# A minibinder for the ChsH2 zinc ribbon domain protein

The target is an Actinomycetes ChsH2 rubredoxin-like zinc ribbon domain-containing protein: MTTTSSALAQCSVARGVQGLADEFREIAEAHKTPVAQRCDRCGAGFFPPLLGCRECGSPELSWVSCGVTGTVGTFVTVHTAEATPSMAIPRRLLDKVPYTSVYVVPDALPAVRLPALMLGAQQERLAVGARVRLHDADGRTVHASIADDDAKEGR

The starting binder has 68 residues: LYLYLDVPDPYVTFNAADDDPDAIVIVIYDDDDDDDDYYVEVYRKDPKTKEAVLVLHVSFVDYLRLIQ

Predicted complex (target, then binder):
Amino acid sequence: MTTTSSALAQCSVARGVQGLADEFREIAEAHKTPVAQRCDRCGAGFFPPLLGCRECGSPELSWVSCGVTGTVGTFVTVHTAEATPSMAIPRRLLDKVPYTSVYVVPDALPAVRLPALMLGAQQERLAVGARVRLHDADGRTVHASIADDDAKEGR
Amino acid sequence: LYLYLDVPDPYVTFNAADDDPDAIVIVIYDDDDDDDDYYVEVYRKDPKTKEAVLVLHVSFVDYLRLIQ
């Protein structure tokens, strides 16, 4: 039997949560793609990272790419740059309000809910079920943009 | 940094198709020498007012410790 998936690296769980976080940062930065985990035993995908599979408990986990396409689920839009007690806005986002944090269900890993950032006027087109493309050009921030130009690939 | 709140935030809107998930986990990269790098905010939707409520603000590592 065959399963189609590209593992980026084996996930090491022996160093506990700190090691898991360190590996996530390294893998995301090295590959510049949205990253989640997949269980090597049962195939379940998940994010945020865990030390064992949520479905079967196996510690045999891999880091995998979430791919570049997905569907929007839940999202939260921040409308003001003004700091409030209930929110801290990262410095690089202060001049980008309104911005939206979206959960994206990647086509490649449909059990995953991947957080991504959406900026700009395209936020006005955002709705549950919207199709998006995912980008992670610096390996640190996953961005989502509304997918309406993928027919122009190849050029 | 650990910050637990239960206060509606009128400057944040929450959109979801259903009751599940009733919370969204947001992973944010903070880019300076502040240590590091990712932190996590968790919002839930208030069932009565439908407003977004920030309930957790923690480092990524501390969030991972909580969910194991």

The site spans a target strand (Thr74 to Val78), the loop after it, a patch around Val17 and Pro49, and several arginines. The binder meets it with strands, loops and a helix. All structures and outcomes here are computed predictions, with no assay behind them.

Each variant is made from, and compared with, the best design so far. Swaps are always in the binder, and the residues they contact are the target's.

## The strands and the acidic loop

Q: What does Val25Leu/Asp30Pro/Asp35Pro do? Strand residue Val25 makes a backbone hydrogen bond to target Tyr103. In the loop, Asp30 grazes Arg92 and Asp35 has no steady partner.

A: It is predicted to improve binding and is carried forward. Leu25 packs against target Thr74, Phe75, Val76, Ser101 and Tyr103, while both prolines reach Arg140. Fuller packing and a stiffer loop may both contribute.

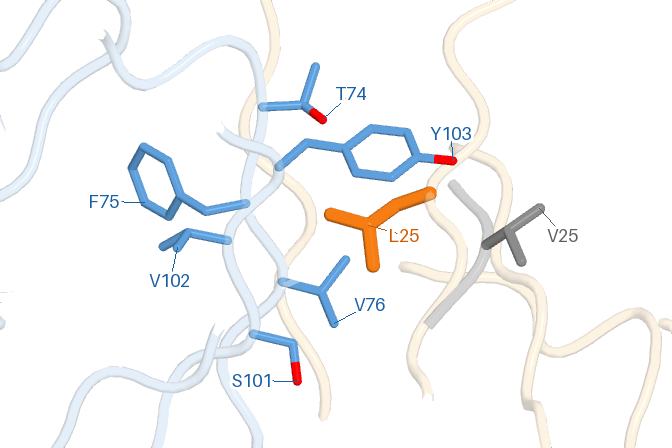
Val25Leu is shown with the old side chain gray, the new one orange, and target residues including Phe75, Val76 and Tyr103 blue. In every panel, a dashed line is a polar contact in that particular model; the text follows the consensus of the predictions, so the two can differ.

Q: What about Tyr11Asp/Val61Ala? Loop residue Tyr11 pairs backbones with target His79 and rests on Thr80 and Ala83. Helix residue Val61 touches Gln18.

A: The model finds this variant less likely to bind. Asp11 keeps the pairing but loses Ala83, and Ala61 hardly reaches Gln18. Both smaller side chains probably bury less surface.

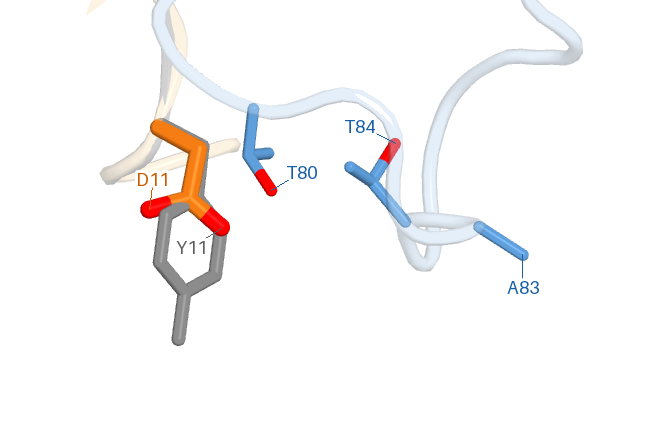
Tyr11Asp is shown beside target Thr80, Ala83 and Thr84.

Q: How does Thr13Tyr/Tyr43Phe/Leu64Trp fare? On the strands, Thr13 hydrogen-bonds to target Thr77 and His79, and Tyr43 touches Val76. Helix residue Leu64 lies against Val17, Ala21 and Pro49.

A: It is far less likely to bind, by the model, which cannot place it with confidence. The two enlarged side chains may crowd the interface, but there are no reliable contacts to check.

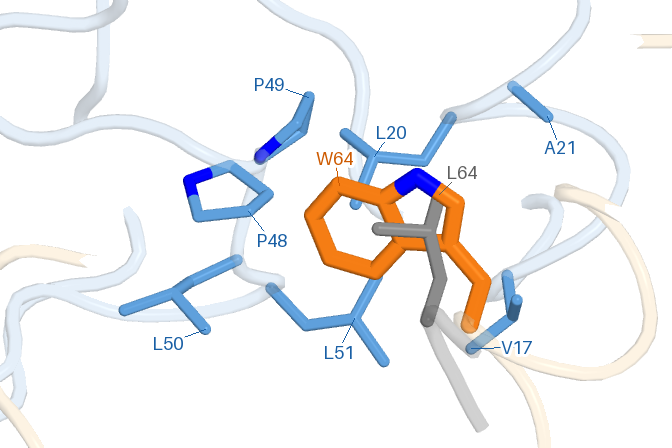
Leu64Trp is overlaid on the earlier pose, near target Val17, Ala21 and Pro49.

Q: And Asp32Tyr/Ile67Thr? Loop residue Asp32 hydrogen-bonds to the backbone of target Arg91 and Arg92 and forms a salt bridge with Arg92. Helix residue Ile67 covers Pro48 and Leu50.

A: Predicted binding weakens sharply. Tyr32 only leans on Arg91, and Thr67 just brushes Leu50. Losing a charge pair and hydrophobic cover together could explain it.

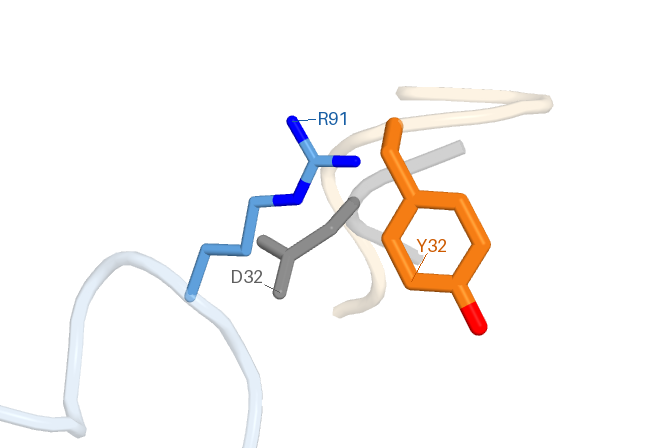
Asp32Tyr is shown by target Arg91, with the old binder laid onto the new pose.

Q: What follows from Pro35Lys/Asp36Glu/Ile67Val? Pro35's backbone bonds to target Arg140, Asp36 forms a salt bridge with Arg25, and Ile67 covers Pro48 and Leu50.

A: These swaps are predicted to impair binding. Lys35 keeps the backbone bond, but Glu36 loses the salt bridge and Val67 falls short of its partners. A positive charge may also sit poorly among arginines.

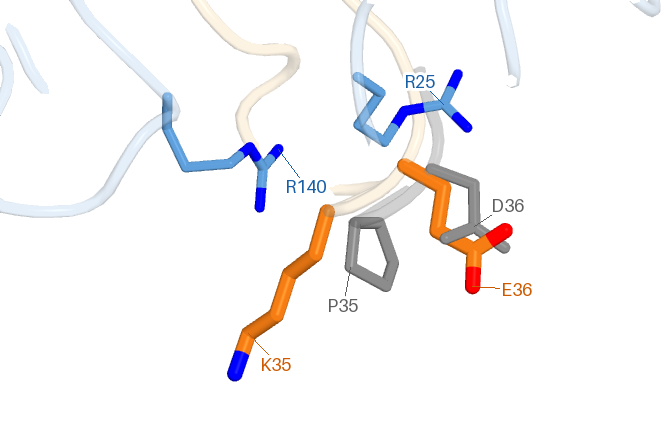
Asp36Glu and Pro35Lys are shown with target Arg25 and Arg140.

## The loops and the neighboring strands

Q: What happens with Ala17Pro/Tyr38Asp? Both are loop positions. Ala17 grazes target Val128, while Tyr38 packs against Phe24, Arg25 and Arg140 and hydrogen-bonds to Arg140.

A: This variant is more likely to bind, by the model, and becomes the best design so far. Pro17 settles on Val128, and Asp38 forms salt bridges with both arginines. Charge pairing may suit this patch better than a ring, though the proline could share the credit.

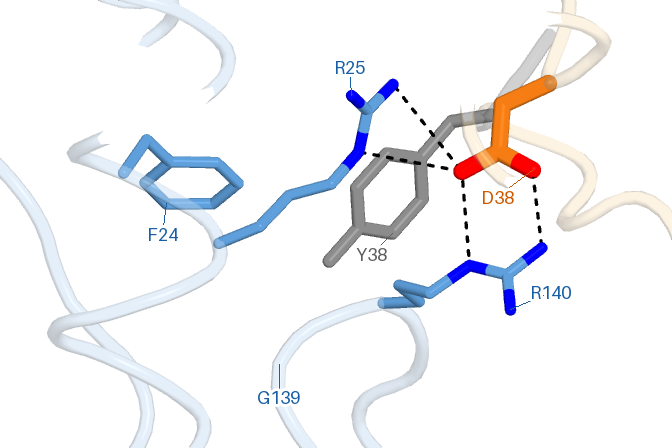
Tyr38Asp is shown with target Phe24, Arg25 and Arg140.

Q: How about Ile26Leu/Ile28Leu/Val61Ala? On one strand, Ile26 contacts target Tyr103 and Ile28 packs against Phe47 and Pro115. Val61 touches Gln18.

A: Binding is predicted to weaken. Leu26 keeps its contacts, but Leu28 loses Phe47 and Ala61 pulls back from Gln18. Isoleucine's branching near the backbone may fit this strand better.

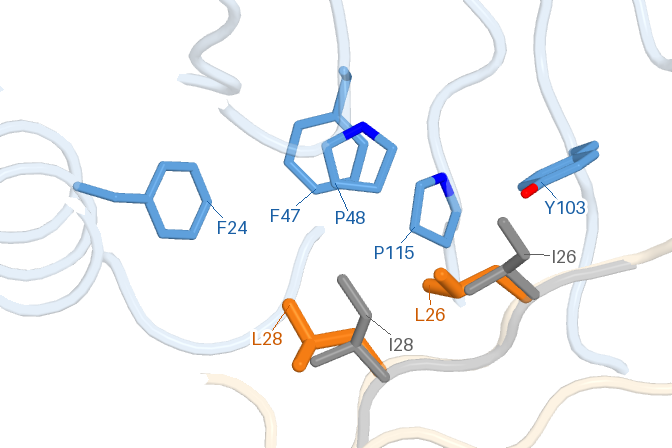
Ile26Leu and Ile28Leu are shown near target Phe47, Tyr103 and Pro115.

Q: What does Tyr11Asp/His57Lys bring? Tyr11 now rests on target Thr80 and Thr84, and strand residue His57 skims Ala88.

A: The model rates it less likely to bind. Asp11 loses Thr84 and Lys57 stays marginal, so the missing ring is the likelier cause.

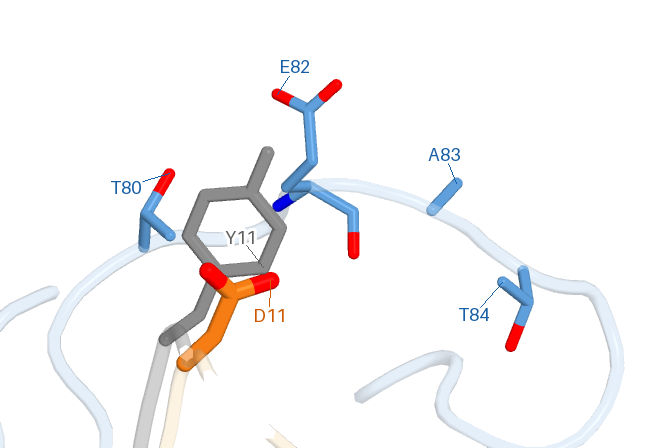
Tyr11Asp is shown near target Thr80, Glu82 and Thr84.

## The helix end and the Tyr11 loop

Q: What is the effect of Pro35Glu/Arg65Ile/Gln68Ile? Pro35 lies against target Arg25 and Arg140, and helix residue Arg65 touches Val17. Terminal Gln68 packs on Val17, Leu50 and Leu51 and hydrogen-bonds to the backbone of Pro49 and Leu51.

A: It is predicted to impair binding severely. Ile65 still touches Val17, but Glu35 has no steady contact and Ile68 keeps only Leu51. Isoleucine's side chain cannot hydrogen-bond, which probably adds to the loss.

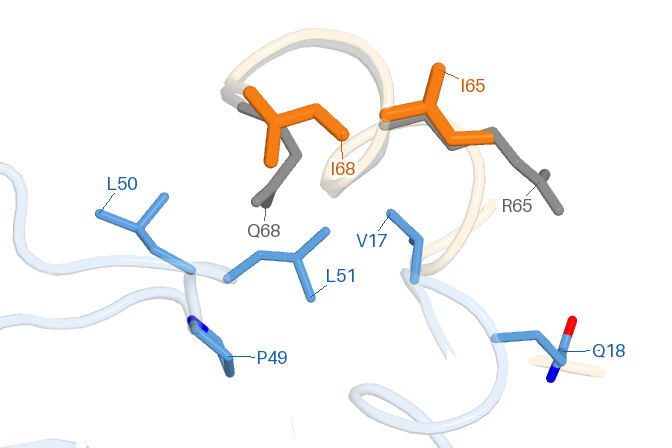
Gln68Ile and Arg65Ile are shown by target Val17, Pro49 and Leu51.

Q: And Leu3Lys/Tyr11Met/Pro30His? These loop residues rest on the target: Leu3 on Met87, Tyr11 on Thr80 and Thr84, and Pro30 on Arg140.

A: The variant is much less likely to bind, by the model. His30 finds new hydrogen bonds, but Lys3 and Met11 lose steady contact, including the backbone pairing with His79. The binder's N-terminal stretch seems to lose its hold.

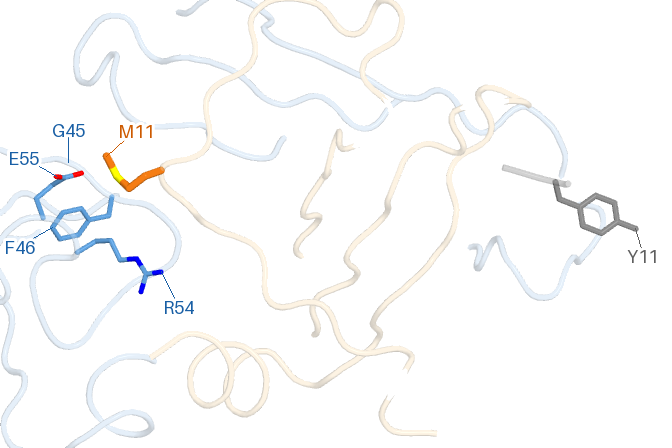
Tyr11Met is shown near target Phe46, Arg54 and Glu55, with the old binder laid onto the new pose.

Q: How does Tyr2Glu/Glu41Gln/Gln68Asn do? Tyr2 brushes target Pro85, strand residue Glu41 bonds to Ala88's backbone, and Gln68 bonds to the backbone of Pro49 and Leu51.

A: Predicted binding drops steeply. Glu2 loses its light contact, yet Gln41 and Asn68 keep theirs. The contacts do not explain so large a fall.

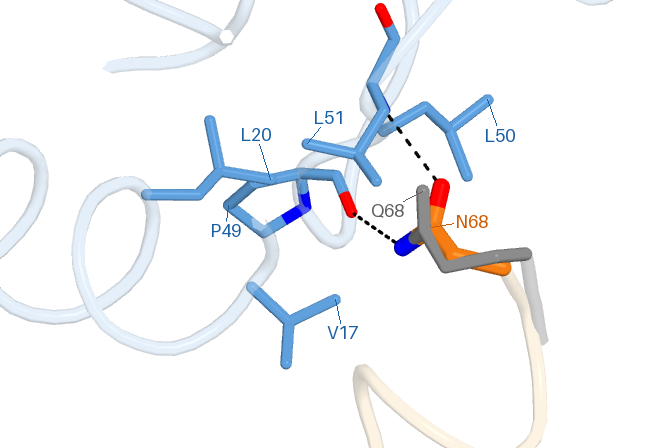
Gln68Asn is shown with target Pro49, Leu50 and Leu51.

Q: What if the swaps are Tyr11Asp/His57Lys/Val61Ala? The original residues touch target Thr80 and Thr84, Ala88 (lightly), and Gln18, respectively.

A: Together they are predicted to weaken binding. Asp11 gives up Thr84, while Lys57 and Ala61 only skim the target, so thinner packing is a plausible cause.

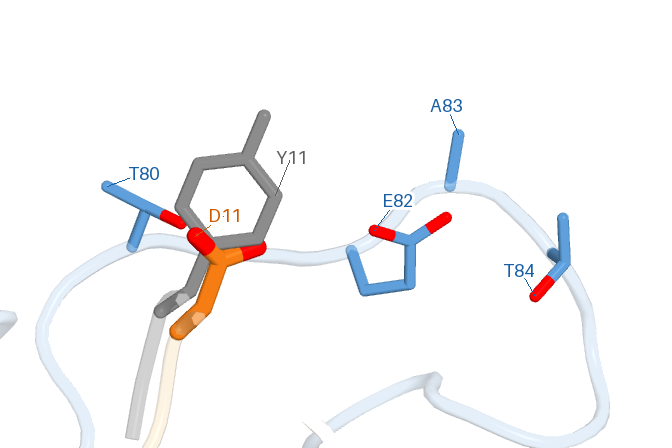
Tyr11Asp is shown with target Thr80, Ala83 and Thr84.

Q: And Tyr11Asp/Ile26Leu? Tyr11 covers target Thr80 and Thr84, and Ile26 packs and hydrogen-bonds with Tyr103.

A: The model makes it less likely to bind. Leu26 preserves its contacts, while Asp11 loses Thr84. Every variant with Asp11 ranks lower, which points to the ring, although that swap is never tested alone.

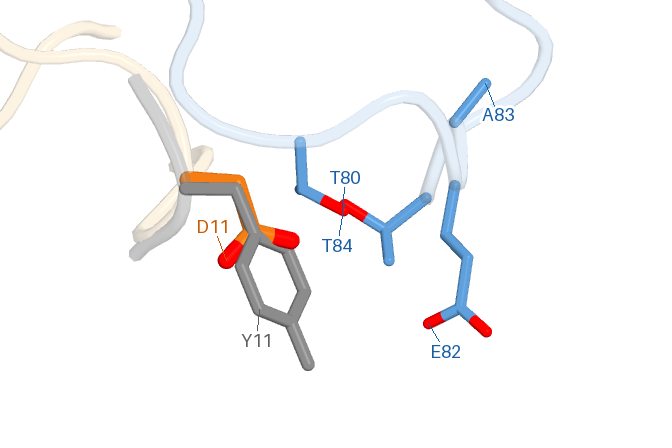
Tyr11Asp is shown beside target Thr80, Glu82 and Thr84.

## The N-terminus and the strand edges

Q: What does Leu1His/Tyr29Glu change? Leu1 grazes target Ala88. Strand residue Tyr29 packs against Pro90 and Leu93 and hydrogen-bonds to Tyr99.

A: Predicted binding is about the same, and the variant is not kept. His1 has no steady contact, and Glu29 forms a salt bridge with Arg92 that may offset the lost packing.

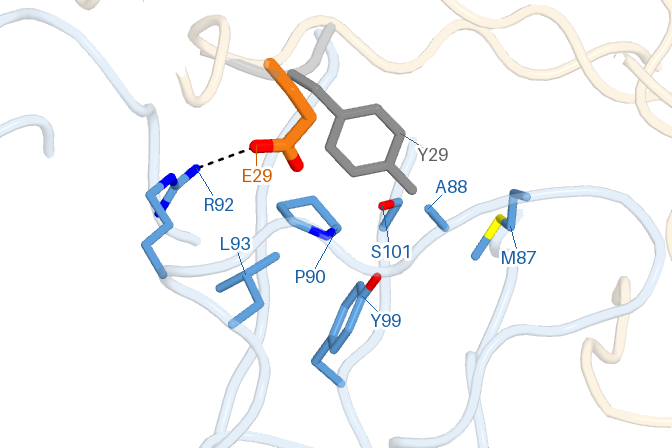
Tyr29Glu is shown among target Pro90, Arg92, Leu93 and Tyr99.

Q: How does Asp9His/Ile24Ala/Pro35Asp fare? In the loops, Asp9 hydrogen-bonds to target Thr84 and touches Ser86, Ile24 skims Thr74 and Tyr103, and Pro35 lies against Arg25 and Arg140.

A: It is predicted to impair binding greatly. His9 and Asp35 hold no steady contacts, and Ala24 only grazes Tyr103. Even beside arginines, position 35 may need proline's shape more than a negative charge.

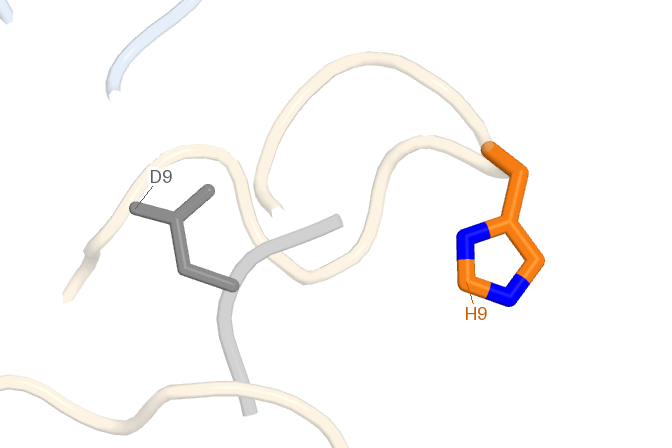
Asp9His is shown with the old binder laid onto the new pose and no target residue close enough to draw.

Q: What about Thr13Asp/Pro30Asp? Thr13 pairs backbones with target Thr77 and bonds to His79, and Pro30 rests on Arg140.

A: By the model, binding becomes far less likely. Asp13 keeps its contacts, but Asp30 leaves Arg140 and only brushes Arg92. A looser loop, or aspartate's poor fit to strands, may be responsible.

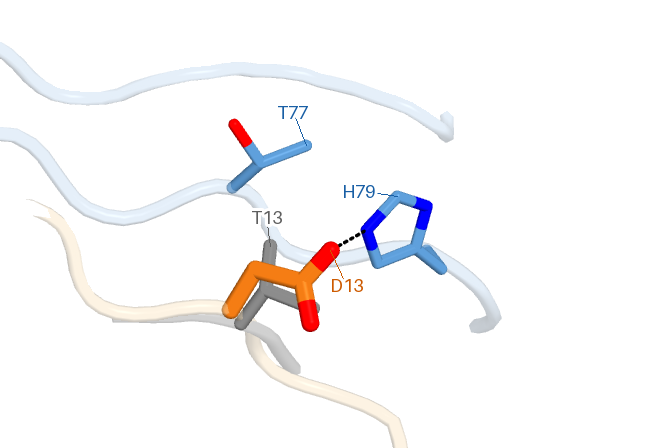
Thr13Asp is shown with target Thr77 and His79.

Q: And Val12Ile/Pro17Trp/Pro30Ala? Strand residue Val12 packs against target Val78 and Met87, Pro17 against Val128, and Pro30 against Arg140.

A: A large loss of binding is predicted. Trp17 gains contacts, including Gly73, Thr74 and Val105, but Ile12 loses its snug fit and Ala30 trades Arg140 for a backbone bond to Arg92. The gains apparently cannot offset poorer packing and two lost prolines.

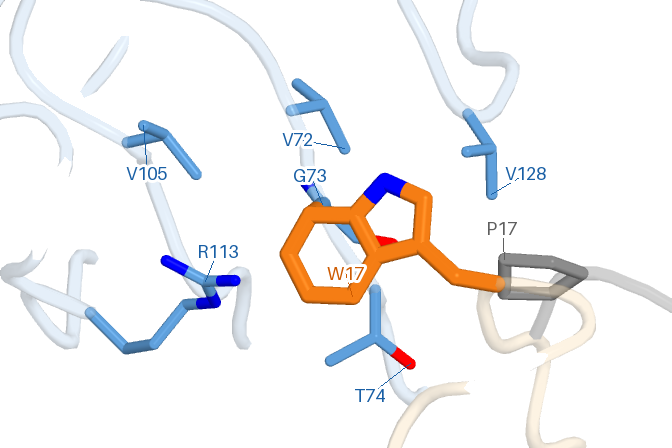
Pro17Trp is shown near target Gly73, Thr74, Val105 and Val128.

Q: What comes of Leu1Pro/Glu41Met? Leu1 grazes target Ala88, and Glu41 hydrogen-bonds to that residue's backbone.

A: The pair is predicted to weaken binding. Pro1 has no steady contact, and Met41 only skims Ser86 and Ala88. The lost hydrogen bond is a likely cost.

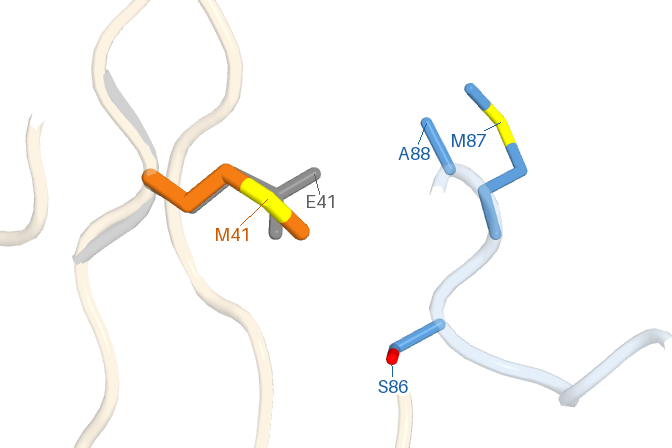
Glu41Met is shown beside target Ser86, Met87 and Ala88.

Q: How does Tyr43Phe/Val61Ala do? Tyr43 packs against target Val76 and Met87, and Val61 against Gln18.

A: It is less likely to bind, by the model. Phe43 keeps only Met87, and Ala61 hardly reaches Gln18. Both shortened side chains probably leave gaps.

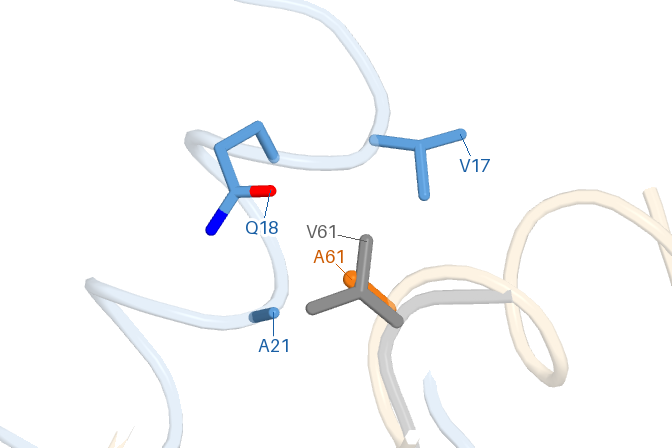
Val61Ala is shown near target Val17, Gln18 and Ala21.

## The whole interface

The best design overall carries Ala17Pro/Val25Leu/Asp30Pro/Asp35Pro/Tyr38Asp. It has a confidently modelled interface and is predicted to be far more likely to bind than the start.

Its sequence is: LYLYLDVPDPYVTFNAPDDDPDAILIVIYPDDDDPDDDYVEVYRKDPKTKEAVLVLHVSFVDYLRLIQ

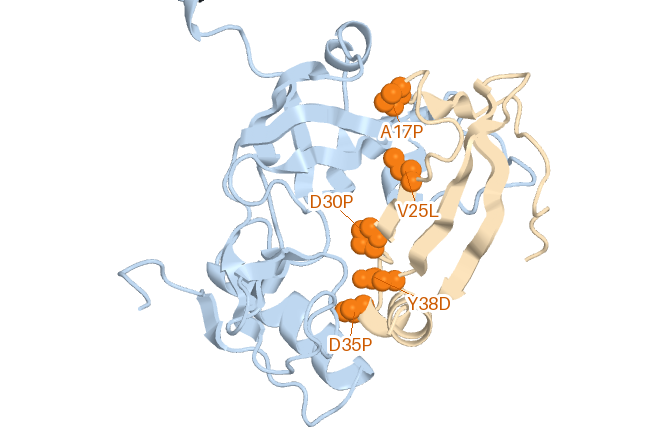
The final complex shows the target in pale blue, the binder in pale orange and the changed side chains as orange spheres.

Because the swaps come in groups, preferences at single positions are inferences. The predictions favor a binder whose Tyr11, Thr13 and Asn15 pair backbones with target His79, Thr77 and Phe75. They favor an aromatic ring at binder position 11 and well-fitted side chains at Val12, Leu25, Ile28 and Tyr43.

Facing target Arg25 and Arg140, they favor binder prolines at 30 and 35 and an aspartate at 38, with another proline at 17 against target Val128. On the helix, binder Val61, Leu64 and Ile67 supply hydrophobic cover, while Gln68 and strand residue Glu41 supply hydrogen bonds to the target's backbone.

The predictions argue against shrinking the packing residues, adding bulk at binder positions 13 and 64 together, replacing the loop prolines, or giving up those hydrogen bonds for nonpolar side chains.